The target was a dirigent protein from Sordariomycetidae.

Target sequence: MRVPILLWLSLAMSSLADPAPPPLTFLYAVNLTFNGAGTLNIGQTAMGRRVAYPISGGTFSGPLMSGVALYGLDWGLTDNRGVFREDTIYYLYTNDSAVIMVRAIGIGRNVHHTFETSAAKYMWLNNVVAFAGSRSVVGAVGLDVWQTNGTRAGG

Starting minibinder sequence: MKKFESEDEAMDFAFKVAAGDDSELDNVEPDEEMLPDADSYRGLMLKAAAANAPGNVDLSKFLRK

Backbone model:
Amino acid sequence: MRVPILLWLSLAMSSLADPAPPPLTFLYAVNLTFNGAGTLNIGQTAMGRRVAYPISGGTFSGPLMSGVALYGLDWGLTDNRGVFREDTIYYLYTNDSAVIMVRAIGIGRNVHHTFETSAAKYMWLNNVVAFAGSRSVVGAVGLDVWQTNGTRAGG
Amino acid sequence: MKKFESEDEAMDFAFKVAAGDDSELDNVEPDEEMLPDADSYRGLMLKAAAANAPGNVDLSKFLRK
């Protein structure tokens, strides 16, 4: 039957008109632990409903960097349409004793990542934009962090 | 029996329980449509907080399956 082949070709030609997705490079996976204790209910503000959720620690591992997550805070916001938005800072401590600040802003399961550090080995992170998807992990929230390809070199 | 009127209310209550305040736990009747999805970011945070709670509490009644 040749009619289905014509349908497949039509779909393929439509797909070929779109640009290819950008290449992404795996940076690290992190597991973030949360504490109920210390949760701070800010309440209804001009921005929506705000609650600060403490991050108590965690671990991370990737091809270029590994270590622990020290602590952090998610200033979570439920906007006026009921959408949950993450606004997080957490800190990484690498196995070679570098401190890296992570800023993570997201909507639902999709979390943008940027970095700040003065550690010489990791200075390239200051010029990285990364994206993370969340996953369920026993005892933690998992984030798989991917950078755009080609932004690492030259800092 | 108290029913939650929003996901925010359910999250607030569940995080209180995760912090060790389970004094009102038997006085709530969760309505599934007012609960965060277990696979949502809020659901993931709640499961993580539960694992770190005193006594390793079970918060599954506050998650939409």

All structures and binding effects described here were computed, not measured.

The A48G/N52T variant, set against its parent, the starting design, was predicted to be a much weaker binder. In the binder's second helix, Ala48 exchanged its packing on target Phe34 and Ala140 for a backbone hydrogen bond with Phe34. Thr52 kept the hydrogen bond that Asn52 had made to the Phe34 backbone and also touched target Thr33. Glycine removes nonpolar surface and destabilizes helices, which may have mattered, although the substitutions were not separated.

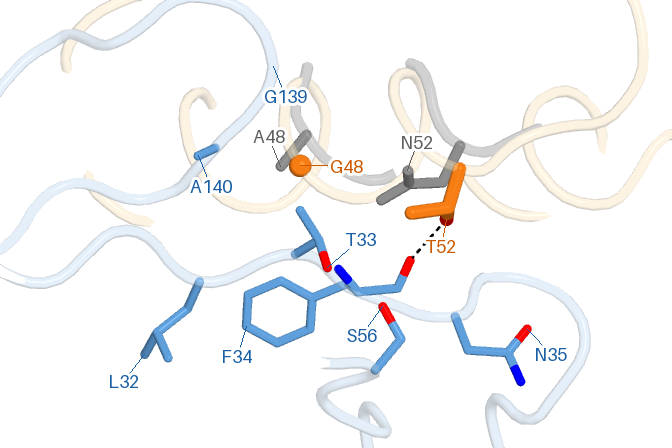
A48G/N52T near target Thr33, Phe34 and Ala140, with old side chains in gray, new ones in orange and target residues in blue. These views use one predicted model apiece and draw its polar contacts as dashes; only those that persist from model to model count as bonds in the text.

When L44H was applied, predicted binding went up. Like leucine, this second-helix histidine lay against target Arg109, Ser134, Arg135, Ser136 and Val141, but it added a hydrogen bond to Ser134. Nearby, binder Asp39 traded a backbone hydrogen bond to Arg109 for a salt bridge. A ring able both to pack and to hydrogen-bond plausibly suited this partly polar patch. This design became the parent.

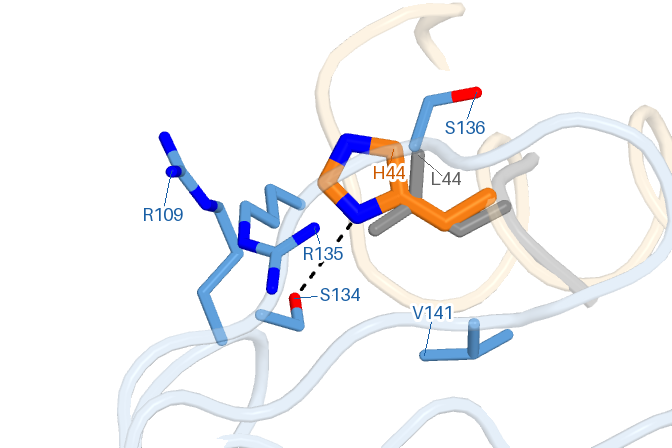
L44H beside target Arg109, Ser134, Arg135, Ser136 and Val141.

The A48V variant was judged likely to bind far less avidly than the parent. Binder Ala48 had sat against target Gly139 and Ala140, whereas the valine variant could not be placed reliably on the target. So close an approach probably left little room for a branched side chain.

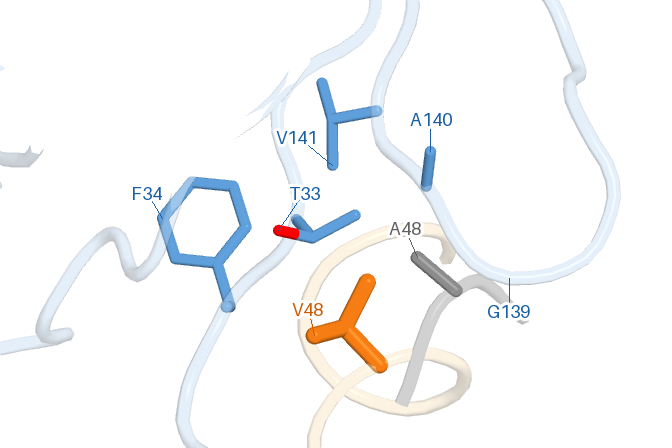
A48V near target Phe34, Gly139 and Ala140.

According to the prediction, D39E bound much worse than the parent. Asp39, in the loop before the binder's second helix, had formed a salt bridge with target Arg109, and with glutamate the binding arrangement became uncertain. Since the charge was preserved, side-chain length or the local shape of the loop seemed to matter.

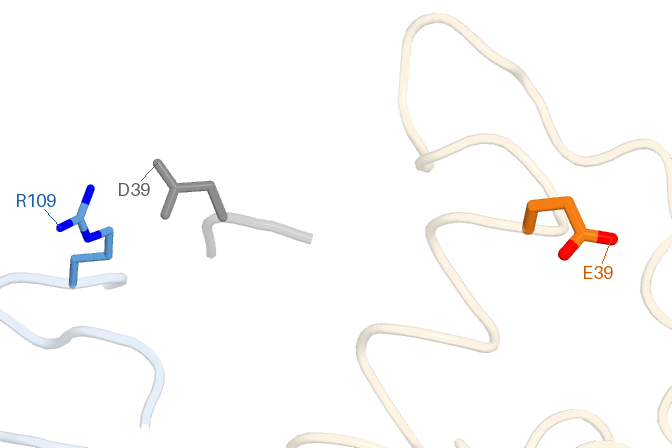
D39E beside target Arg109, with the variant overlaid on the parent's pose.

As for M34F/D37E, the binder ended up with better predicted binding. Neither of these loop positions touched the target consistently, before or after, and binder Tyr41 lost its packing on target Arg109. The contacts therefore did not explain the gain. Both substitutions were carried forward.

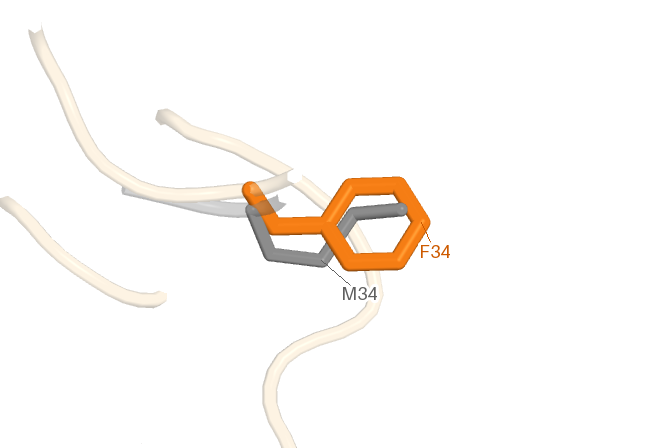
M34F, with no target residue close enough to be drawn.

After R42Y, the computed affinity was far lower. Arg42, in the binder's second helix, had rested on target Phe84, but the tyrosine variant had no dependable placement. Although an aromatic pair might seem attractive, a rigid ring may have fitted less well than the long, flexible arginine.

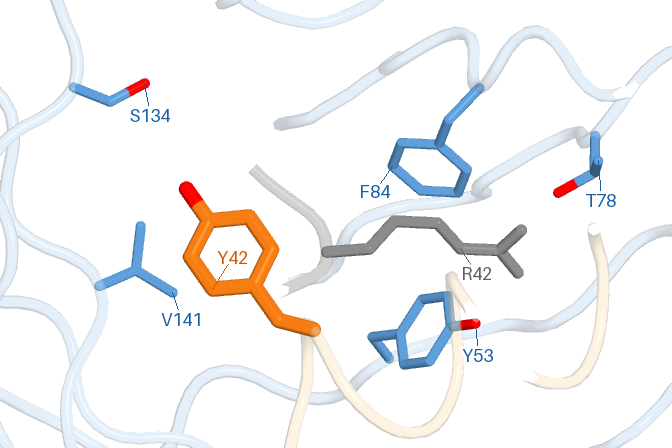
R42Y near target Tyr53, Thr78 and Phe84.

Relative to the parent, Y41K/H44Q/K65R was modelled as a much weaker binder, and its position on the target was unresolved. Tyr41, early in the binder's second helix, had lain among target Phe84, Glu86, Gly108, Val111, Ser134 and Val141. His44 had hydrogen-bonded to target Ser134, while the terminal Lys65 had no steady partner. Burying a charge in place of the aromatic ring was a plausible cost, but was not tested alone.

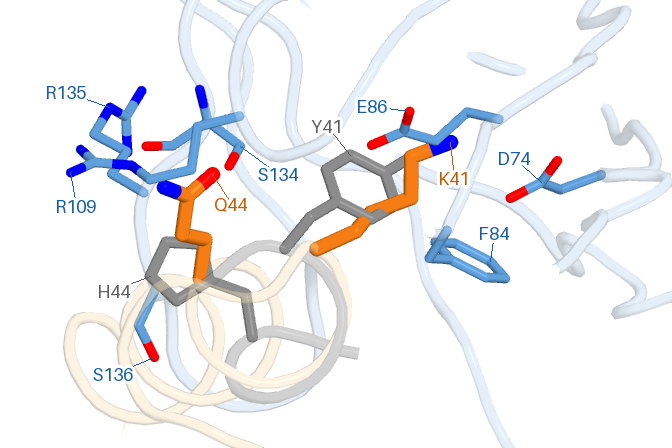
Y41K/H44Q near target Phe84, Glu86 and Ser134, overlaid on the parent's pose.

With D12E/A18L applied to the binder's first helix, predicted binding fell sharply. Asp12 had formed a hydrogen bond with target Asn41 and a salt bridge with Arg49, and Ala18 had only grazed target Gly36. No trustworthy complex emerged for the variant. Both replacements were larger, so either might have crowded the helix.

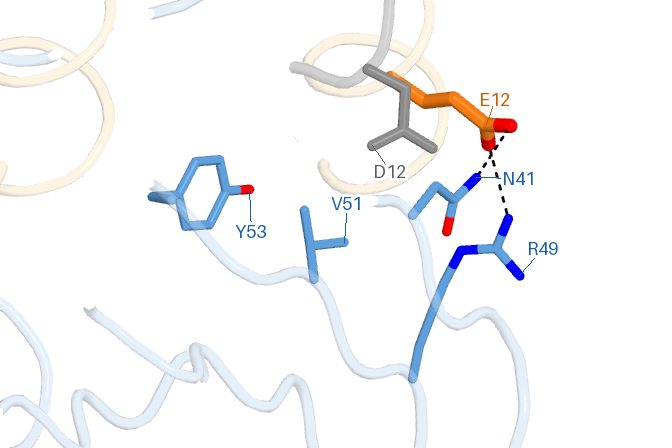
D12E near target Asn41, Arg49, Val51 and Tyr53.

The S40T/Y41F variant was expected to bind about as well as the parent. Binder Ser40 had just brushed target Arg109, whereas threonine packed on Gly108. Phe41 still met target Glu86 and Val141, but left Phe84, Val111 and Ser134 for Phe34, Asp74 and Leu143, and made a backbone hydrogen bond with Gly108. The tyrosine hydroxyl thus appeared dispensable, at least alongside Thr40. The parent was retained.

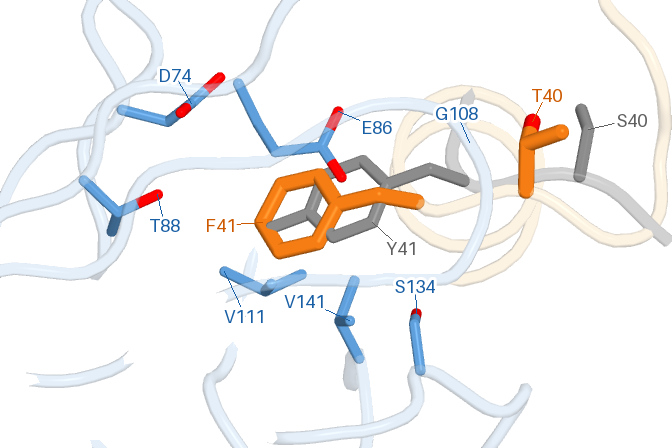
S40T/Y41F near target Asp74, Glu86, Gly108 and Val141.

By the prediction, D39Y/Y41I/K47E bound far worse than the parent and could not be positioned with confidence. The substitutions removed the acid that paired with target Arg109, replaced the ring beside target Phe84 with a branched aliphatic group, and reversed a charge that only skimmed target Ser136. The first two altered more substantial contacts and were the likelier causes.

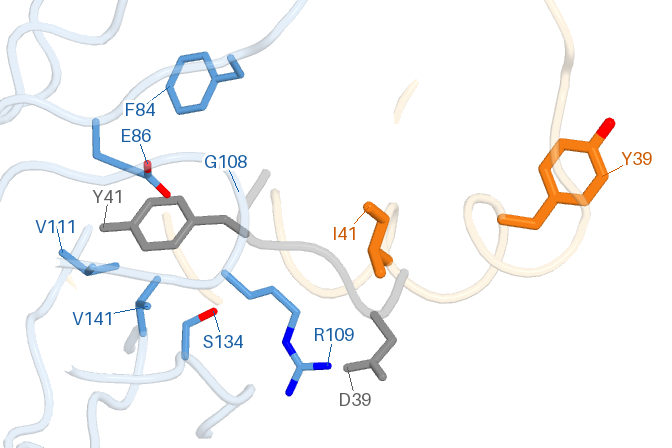
D39Y/Y41I near target Phe84, Glu86 and Arg109, overlaid on the parent's pose.

As for D39M/R42Y, modelled binding ended up much worse, with no clear arrangement of the complex. Methionine could not reproduce the salt bridge from binder Asp39 to target Arg109, and tyrosine again replaced the arginine resting on target Phe84. Because R42Y had been strongly unfavorable alone, this design said little about the methionine.

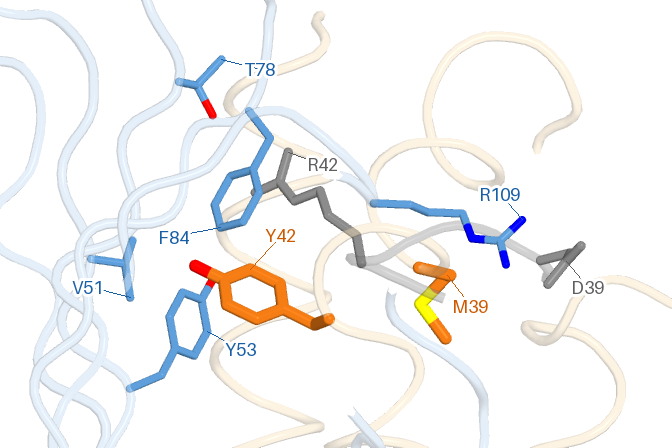
D39M/R42Y near target Phe84 and Arg109, overlaid on the parent's pose.

After D12V/H44L/K65R, the predicted affinity was higher. In the binder's first helix, Val12 gave up the aspartate's polar bonds to target Asn41 and Arg49 and packed on Asn41 and Val51 instead. Binder Met11 regained contact with target Tyr53, and Phe15 settled against target Phe34 and Gly36. The restored Leu44 covered the same patch as histidine without the hydrogen bond to Ser134, and Arg65 made no lasting contact. Since histidine had earlier outperformed leucine, better nonpolar packing around Val12 was a reasonable, though unisolated, explanation. All three substitutions passed into the new parent.

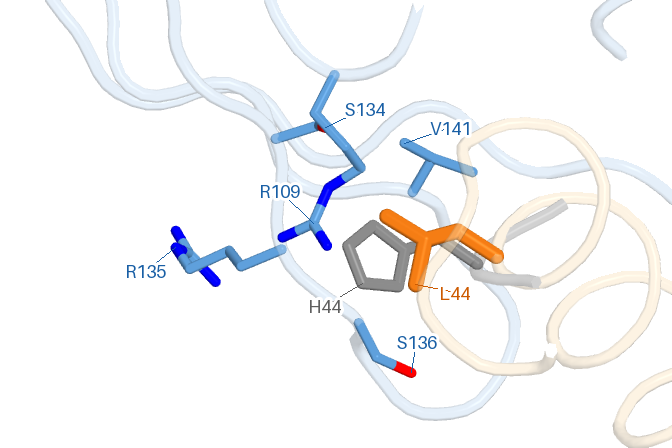
H44L beside target Arg109, Ser134, Arg135, Ser136 and Val141.

The K47L/A49Y/A51W variant, compared with this parent, was predicted to be a far weaker binder. Along the second helix, Leu47 lost the lysine's marginal contact with target Ser136. Tyr49 kept the alanine's contact with target Asn35, left Phe34, reached Gly36 and hydrogen-bonded to the Ala37 backbone. Trp51 extended from target Val138 to Gly139. However, binder Phe15, Ala19 and Met45 lost their packing on target Phe34, Gly36 and Val141, respectively, suggesting that the added bulk disturbed the fit of both helices.

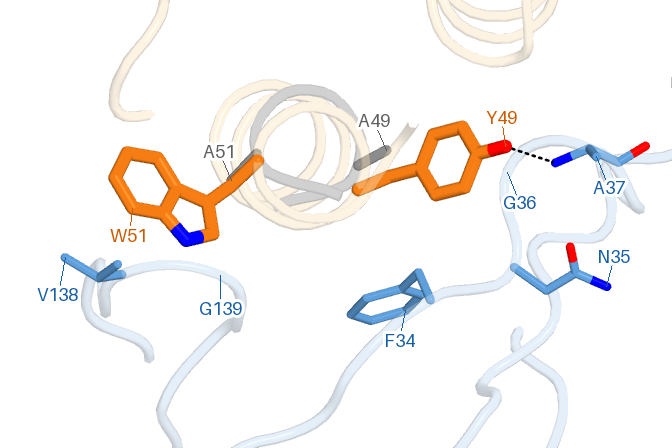
A49Y/A51W near target Asn35, Gly36, Ala37, Val138 and Gly139.

When M11F/F62L was introduced, computed binding went down steeply, and the placement became doubtful. Met11 in the binder's first helix had packed on target Tyr53, while Phe62 in its tail had no regular target contact. A stiffer residue against Tyr53 or weaker packing within the binder could each have been responsible.

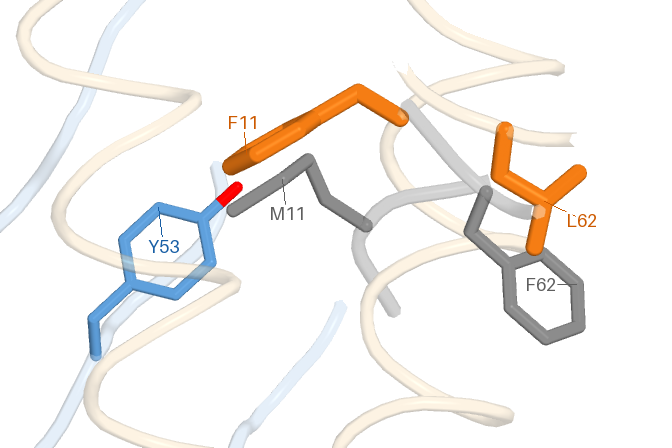
M11F/F62L, with target Tyr53.

The D39Q/R42K/A48H variant was considered likely to bind much less avidly than the parent, and yielded no reliable complex. In the parent, Asp39 made a backbone hydrogen bond with target Arg109, Arg42 hydrogen-bonded to target Thr78 while lying on Phe84, and Ala48 nestled against target Phe34, Gly139 and Ala140. Lysine kept the charge but lacked arginine's flat guanidinium group, and histidine was probably too large where valine had already been unfavorable. The individual effects remained unknown.

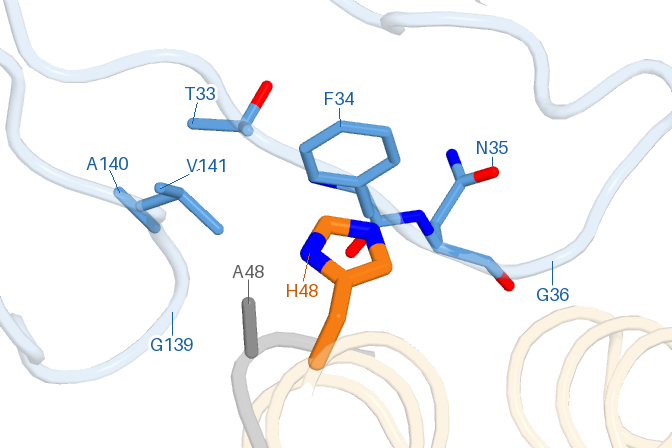
A48H near target Phe34, Gly139 and Ala140, overlaid on the parent's pose.

According to the model, Y41K/L44Q/L46F bound far worse than the parent, again without a well-defined position. Binder Tyr41 and Leu44 had both packed on target Ser134 and Val141, whereas Leu46 had no persistent target contact. Lys41 and Gln44 had now twice accompanied a large predicted loss, consistent with this surface disfavoring a pair of flexible polar side chains.

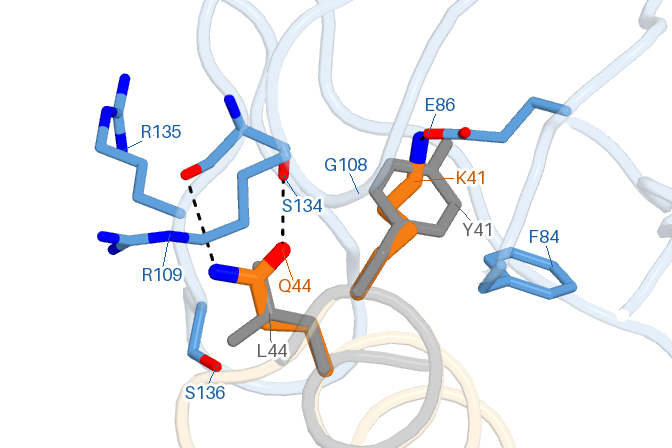
Y41K/L44Q near target Phe84, Glu86, Arg109 and Ser134.

As for V12D/R42E/N52I, the binder ended up with much poorer predicted binding and an uncertain placement. Aspartate replaced the valine packed on target Asn41 and Val51, and glutamate reversed the charge beside target Thr78 and Phe84. Isoleucine lacked the amide of Asn52, which had hydrogen-bonded to the backbone of target Phe34 and Gly139. Asp12 had been tolerated in earlier parents, making the other two substitutions more suspect.

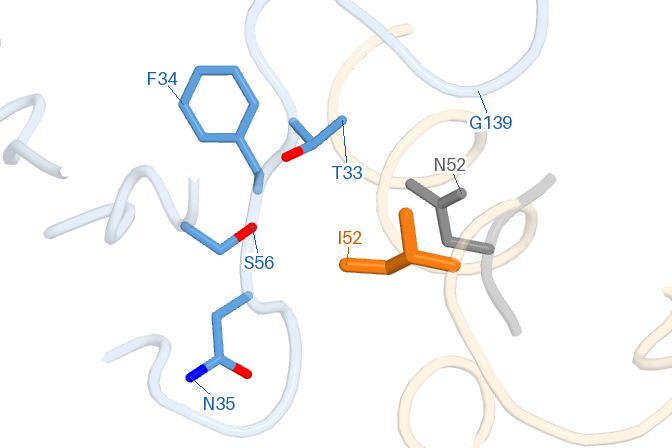
N52I near target Phe34, Asn35 and Gly139.

After R42Y/K47M/A49V, the modelled affinity was far lower, and no convincing complex was obtained. Binder Arg42 had engaged target Thr78 and Phe84, Lys47 had scarcely reached target Ser136, and Ala49 had fitted against target Phe34 and Asn35. Valine may have crowded that last site, but the earlier result for R42Y alone could account for the loss.

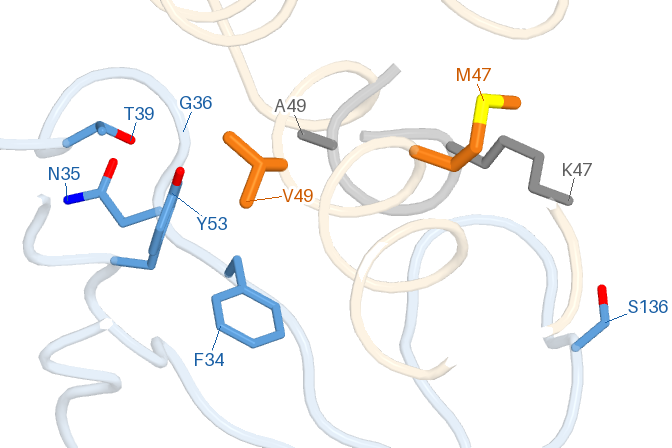
K47M/A49V near target Phe34, Asn35 and Ser136.

The best design overall carried D12V/M34F/D37E/K65R, with position 44 returned to leucine. It was predicted to bind far better than the starting design, with a confidently modelled interface.

Final sequence: MKKFESEDEAMVFAFKVAAGDDSELDNVEPDEEFLPEADSYRGLMLKAAAANAPGNVDLSKFLRR

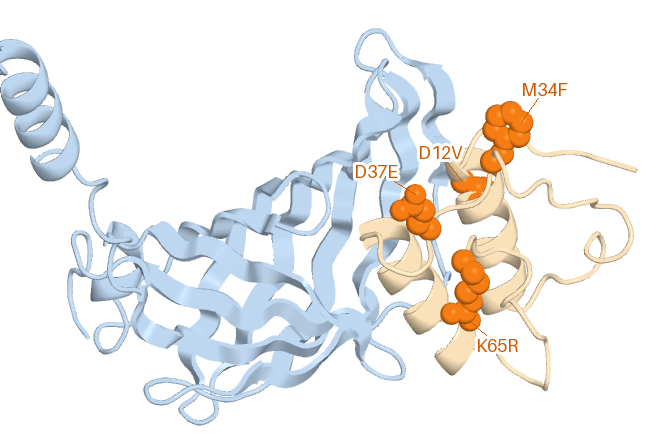
The whole final complex, with the target in pale blue, the binder in pale orange and side chains that differ from the start as orange spheres.

Taken together, the predictions favored a close-fitting, largely nonpolar interface with a few well-placed polar groups. On the binder's first helix, this meant Met11 and Phe15 against target Tyr53 and a compact Val12 beside target Val51, with Asp8 hydrogen-bonded to target Thr78. In the loop, aspartate was preferred at position 39, next to target Arg109. On the second helix, the favored residues were an aromatic at 41, arginine at 42 over target Phe84, and histidine or leucine at 44 along target Ser134 to Ser136, with histidine ahead in the only isolated comparison. Met45 provided nonpolar packing on target Phe34, Tyr53, Phe84 and Val141, although it was never varied. Alanines at 48 and 49 allowed a close approach to target Phe34, and Asn52 bonded to the neighboring target backbone.

The clearest substitutions to avoid, each predicted to be strongly unfavorable alone, were glutamate at 39, tyrosine at 42 and valine at 48. On the weaker evidence of combined substitutions, the predictions also disfavored a nonaromatic residue at 41, glycine at 48, added bulk at 48, 49 and 51, and loss of the amide at 52.